Client: My target is a DUF7662 domain-containing protein from Eubacteriales, possibly just one domain of it. The site is mostly helical, with a little strand and some adjoining loop.

The target sequence is: MGMPKGDKYIGLTRFLEKSNEDKLTLSFAQIESLIGDSLPLSAKVHRAFWSNTKTHSVAYGWMNANYRTIDVDLGNELITFKKS

The starting binder is an antibody Fv: VH: EVQLVESGGGLVQPGGSLRLSCAASGFTFSSYSMSWVRQAPGKGLEWVSLILDVFNFTYYADSVKGRFTISRDNSKNTLYLQMNSLRAEDTAVYYCARAARIRSRLVMDVWGQGTLVTVSS VL: DIQMTQSPSSLSASVGDRVTITCQASQDIDSKLNWYQQKPGKAPKLLIYDASYLYTGVPSRFSGSGSGTDFTFTISSLQPEDIATYYCQQSFNFLWTFGQGTKVEIK

Consultant: HC and LC mark the binder's heavy and light chains, each numbered sequentially; residues without a prefix are the target's. Every structure and binding effect we discuss is computed, not measured.

Client: Round 1 is LC K32Y. The lysine lies against D37 and forms a salt bridge with it. Would this mutation make the binder better?

Consultant: Probably not; it looks far worse, and no reliable binding pose emerges. Tyrosine has no positive charge to offer D37, which may explain the loss.

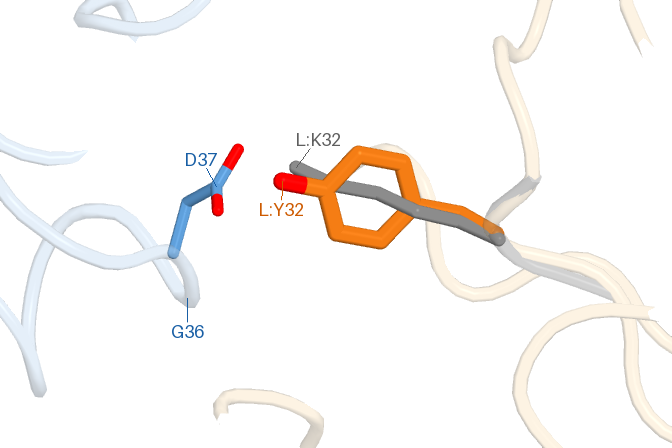
LC K32Y laid onto the earlier pose near G36 and D37, with the old side chain gray, the new one orange and target residues blue. These views use one predicted model apiece and draw its polar contacts as dashes; some don't hold up in repeat predictions, and the text doesn't count them.

Client: Round 2 is HC F57S/R105G. The phenylalanine rests on R14, F15 and K18, and the arginine forms a salt bridge with D37. Estimate whether the pair improves, impairs or maintains binding.

Consultant: It likely impairs binding severely. The binder's placement becomes uncertain. An aromatic surface and a charge pair disappear together, so either could be responsible.

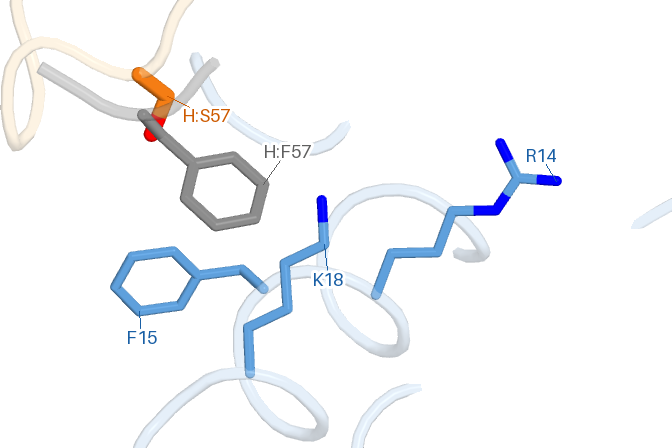
HC F57S with R14, F15 and K18.

Client: In round 3, HC F55G removes a ring nestled against F15, L26, Q30 and L34. Does that reduce affinity?

Consultant: Yes, predicted affinity falls sharply, with no trustworthy pose. Glycine has no side chain and presumably leaves this largely hydrophobic patch uncovered.

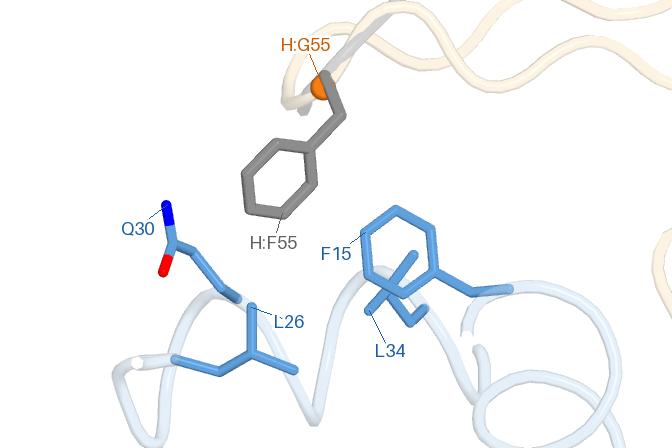
HC F55G overlaid on the earlier pose, with F15, L26, Q30 and L34.

Client: Round 4, HC R101S, replaces an arginine that leans on S33. My colleague thinks it binds more poorly than the baseline, our best design so far. Is that true?

Consultant: Yes, the prediction sides with your colleague by a wide margin. The new contacts are uncertain, but serine may be too short to reach the helix around S33.

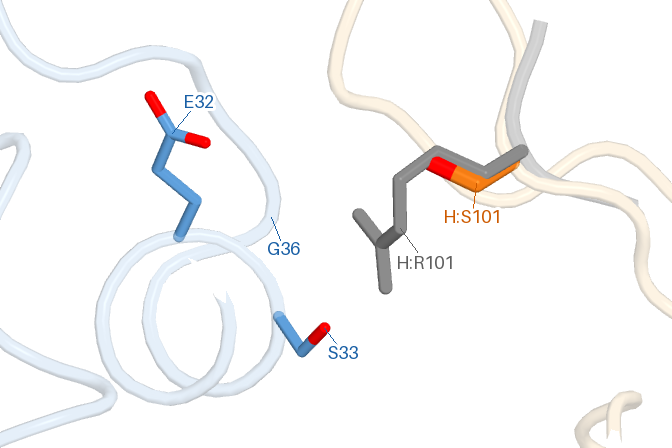
HC R101S overlaid on the earlier pose, with E32, S33 and G36.

Client: Round 5 returns to the lysine paired with D37. Does LC K32E cost us anything?

Consultant: Yes, much of the predicted binding is lost, and no convincing complex forms. Glutamate would face a like charge at D37. Since neutral tyrosine also fares badly, the positive charge itself seems to matter.

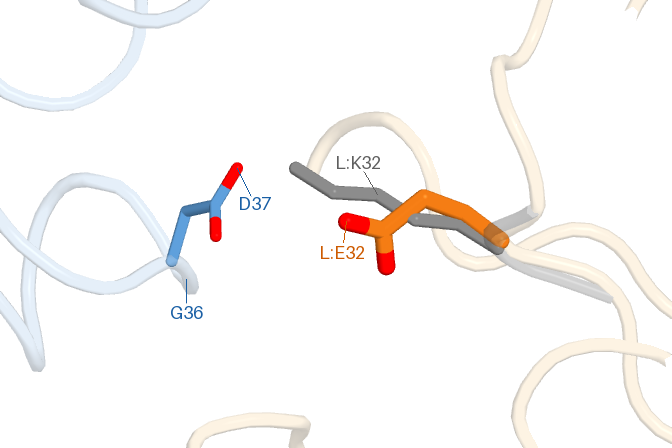
LC K32E overlaid on the earlier pose, with G36 and D37.

Client: Round 6 changes only the ring lying on R14, F15 and K18. Would HC F57L make the binder better?

Consultant: Probably not; it looks worse, and its pose is unresolved. Leucine is still hydrophobic, but a flat ring may fit better against F15 and the long hydrocarbon stems of R14 and K18.

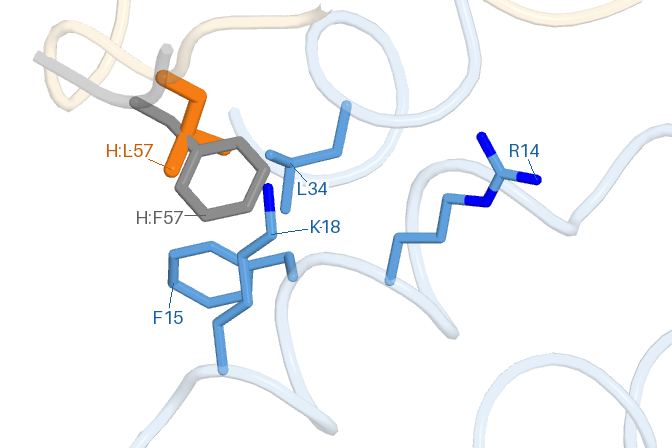
HC F57L with R14, F15, K18 and L34.

Client: Round 7 is HC N56D, at a CDR-H2 position with no lasting target contact. What is your estimate of its effect?

Consultant: It likely improves binding, and this variant replaces the starting design as the baseline. The aspartate makes no steady contact either, so contacts don't explain the gain. Longer-range attraction to R14 and K18 is only a possibility.

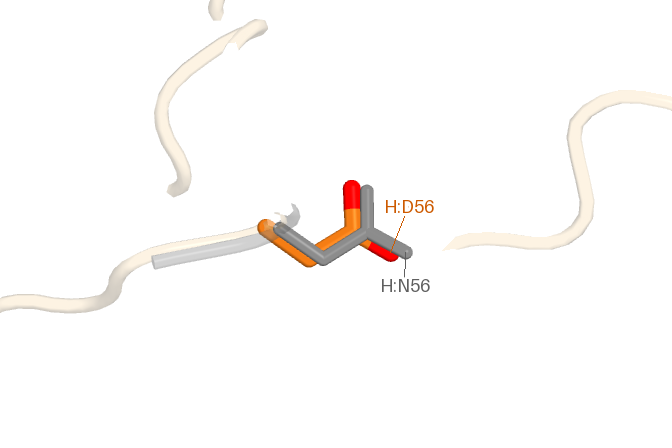
HC N56D, with no target residue close enough to draw.

Client: Round 8 is HC L52D/R101K. In the baseline, the leucine touches L34 and the arginine hydrogen-bonds to S33. Does the pair reduce affinity?

Consultant: Yes, computed affinity drops greatly, leaving no dependable pose. A charge beside hydrophobic L34 could be costly, and lysine may not reproduce arginine's hydrogen-bonding geometry. This round cannot separate the two.

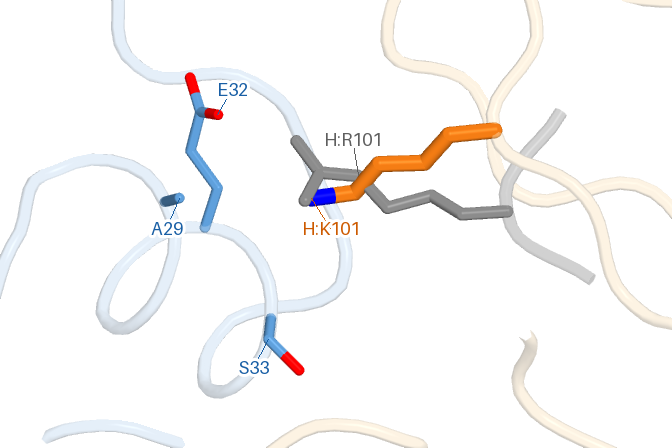
HC R101K with A29, E32 and S33.

Client: Round 9 is HC S104G/LC L95D. The serine sits against D37 and S38, while the leucine has no consistent target contact. Is my colleague right to expect weaker binding?

Consultant: No, it is predicted to bind more strongly, and both mutations join the baseline. HC G104 makes a backbone-to-backbone hydrogen bond with S38. Elsewhere, HC D53 gains a hydrogen bond to S33, HC Y59 meets R14, and LC F94 reaches G11. Glycine's flexibility may let CDR-H3 settle closer, but neither mutation can be credited alone.

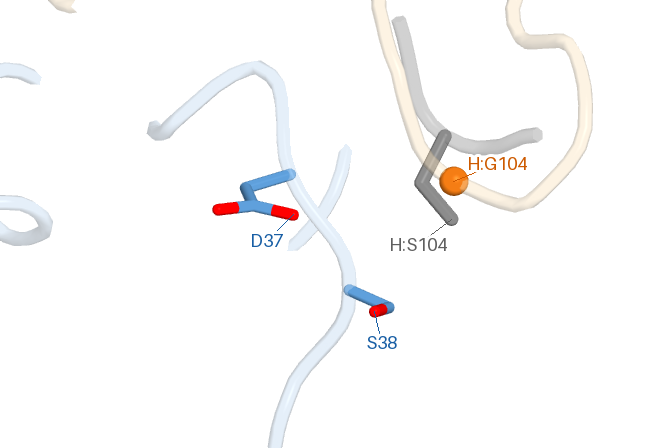
HC S104G with D37 and S38.

Client: Round 10, LC D28E, changes an aspartate with no steady hold on the target. Does it cost any binding?

Consultant: No cost; predicted binding holds about level, and the baseline stays as it is. Glutamate keeps the charge and likewise finds no stable partner, so its extra length probably matters little.

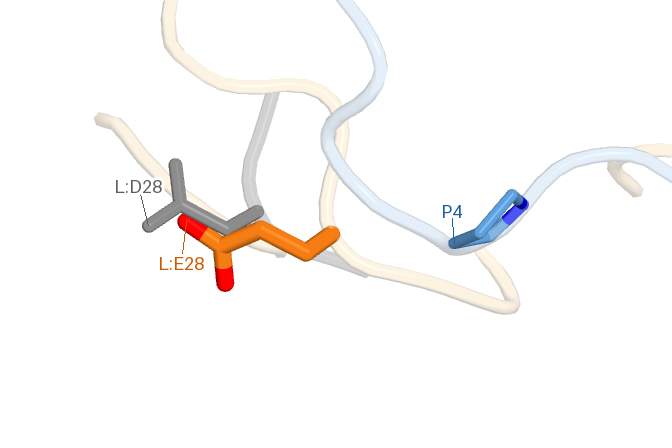
LC D28E with P4.

Client: Round 11 revisits the ring against F15, L26, Q30 and L34. Would HC F55V be an improvement?

Consultant: Probably not; it looks much worse. Valine keeps F15, Q30 and L34 but misses L26. HC V54 also loses L34, and LC F94 loses G11. HC F57 picks up L34, and HC Y59 hydrogen-bonds to the backbones of G11 and L34, apparently without compensating. Valine seems too small to fill the patch.

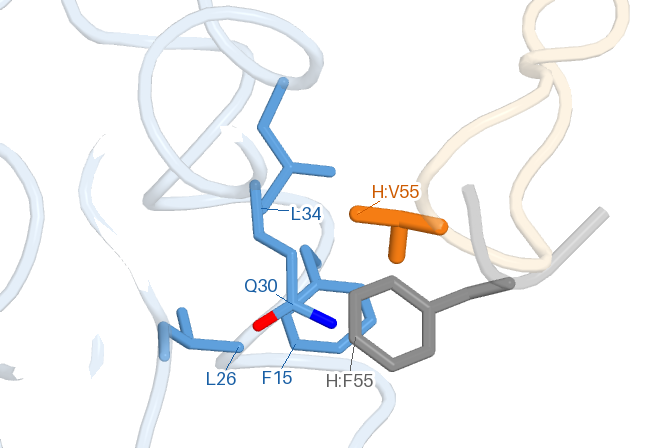
HC F55V with F15, L26, Q30 and L34.

Client: Round 12 is HC F55L/LC F94Y, changing that same ring and another that contacts G11, L34 and I35. Do you expect binding to improve, suffer or hold?

Consultant: It likely suffers badly. The binder cannot be placed with confidence. Both hydrophobic contacts change at once, so leucine's own effect is unknown.

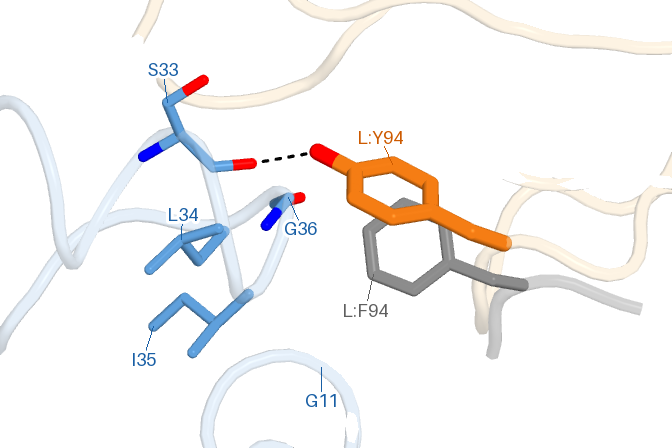
LC F94Y with G11, S33, L34, I35 and G36.

Client: Round 13 is LC F94Y alone, at the ring on G11, L34 and I35. Does it reduce affinity?

Consultant: Yes, modelled affinity falls steeply. Tyrosine hydrogen-bonds to the backbones of S33 and G36 and rests on L34 and G36, but gives up G11 and I35. HC Y59 also loses R14. Accommodating the hydroxyl seems to pull the ring out of its seat, a reminder that new hydrogen bonds need not repay lost packing.

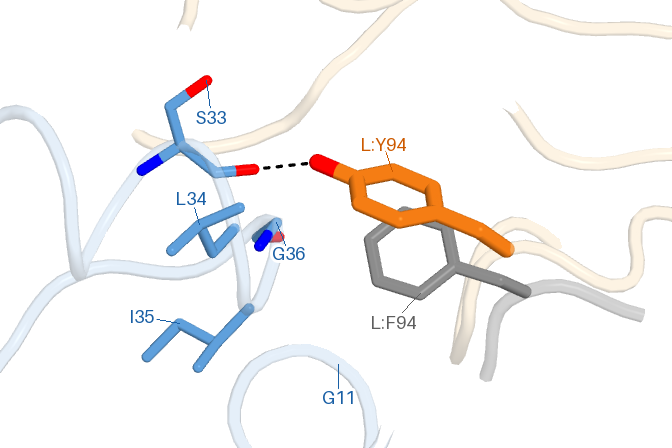
LC F94Y with G11, S33, L34, I35 and G36.

Client: Round 14 is HC F55G/A100T. The phenylalanine covers F15, L26, Q30 and L34; the alanine has no regular target contact. My colleague expects poorer binding than the baseline. Do you agree?

Consultant: Yes, it is predicted to be far poorer, with no credible pose. HC F55G alone is damaging in round 3 and could account for this, so we learn little about HC A100T.

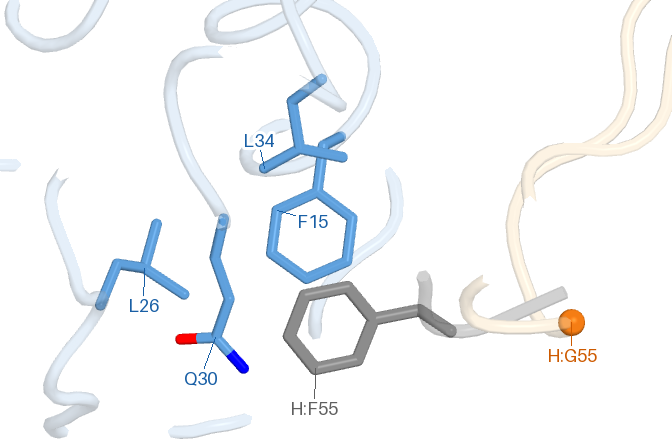
HC F55G overlaid on the earlier pose, with F15, L26, Q30 and L34.

Client: Round 15, HC F57W, enlarges the ring on R14, F15 and K18. Is there a cost in binding?

Consultant: Yes, a large predicted one. The binding arrangement is unclear, but tryptophan may be too bulky. With leucine also falling short, the position appears to favor phenylalanine's particular size and shape.

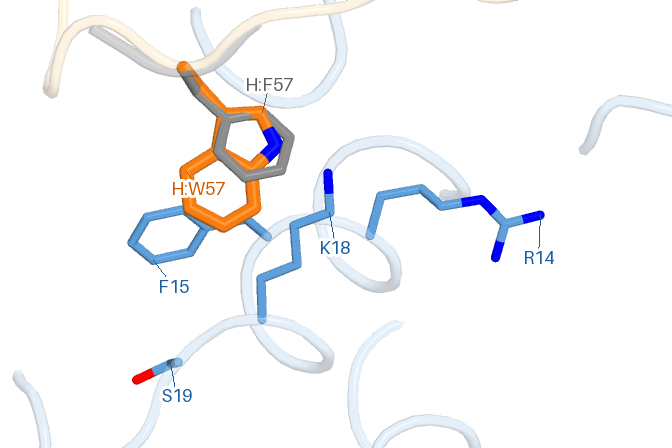
HC F57W overlaid on the earlier pose, with R14, F15, K18 and S19.

Client: Round 16 changes a CDR-H3 leucine that only grazes G36. Would HC L106Y make the binder better?

Consultant: Probably, yes, and it enters the baseline. Tyrosine lies against G36 and hydrogen-bonds to the backbone of S33, while HC R105 gains packing against D37. G36 has no side chain, which likely lets the ring lie close as its hydroxyl reaches a polar partner.

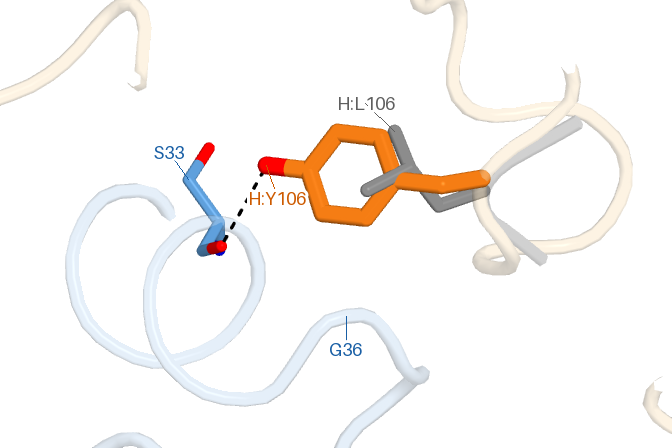
HC L106Y with S33 and G36.

Client: Which design is best overall?

Consultant: The one carrying HC N56D/S104G/L106Y and LC L95D. It is predicted to bind far better than the start, and its modelled interface is confident.

Its sequence is: VH: EVQLVESGGGLVQPGGSLRLSCAASGFTFSSYSMSWVRQAPGKGLEWVSLILDVFDFTYYADSVKGRFTISRDNSKNTLYLQMNSLRAEDTAVYYCARAARIRGRYVMDVWGQGTLVTVSS VL: DIQMTQSPSSLSASVGDRVTITCQASQDIDSKLNWYQQKPGKAPKLLIYDASYLYTGVPSRFSGSGSGTDFTFTISSLQPEDIATYYCQQSFNFDWTFGQGTKVEIK

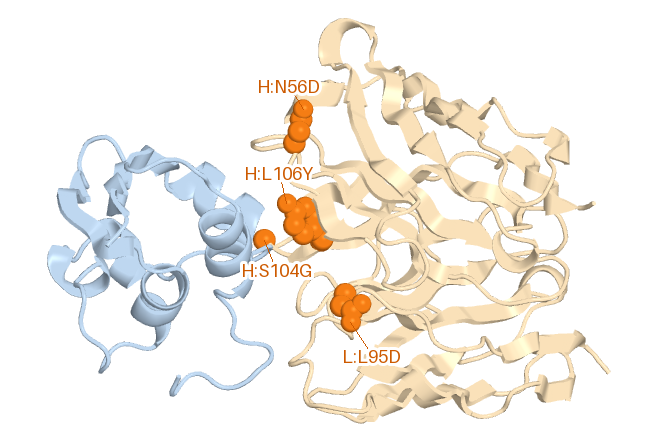
The whole final complex, with the target pale blue, the binder pale orange and side chains that differ from the start as orange spheres.

Client: So what does this target want from a binder?

Consultant: The predictions favor phenylalanines on its hydrophobic surface: HC F55 against F15, L26 and L34, HC F57 along R14, F15 and K18, and LC F94 on G11, L34 and I35. They favor positive charge at D37, supplied by LC K32 and HC R105, though only the lysine is tested alone. Near S33, they favor the long arginine at HC R101 and a tyrosine at HC Y106 that covers G36 and bonds to backbone.

They also favor HC G104 together with LC D95, and HC D56, although neither aspartate steadily touches the target. They argue against shrinking HC F55 or HC R101, resizing HC F57, adding a hydroxyl to LC F94, and removing or reversing the charge of LC K32.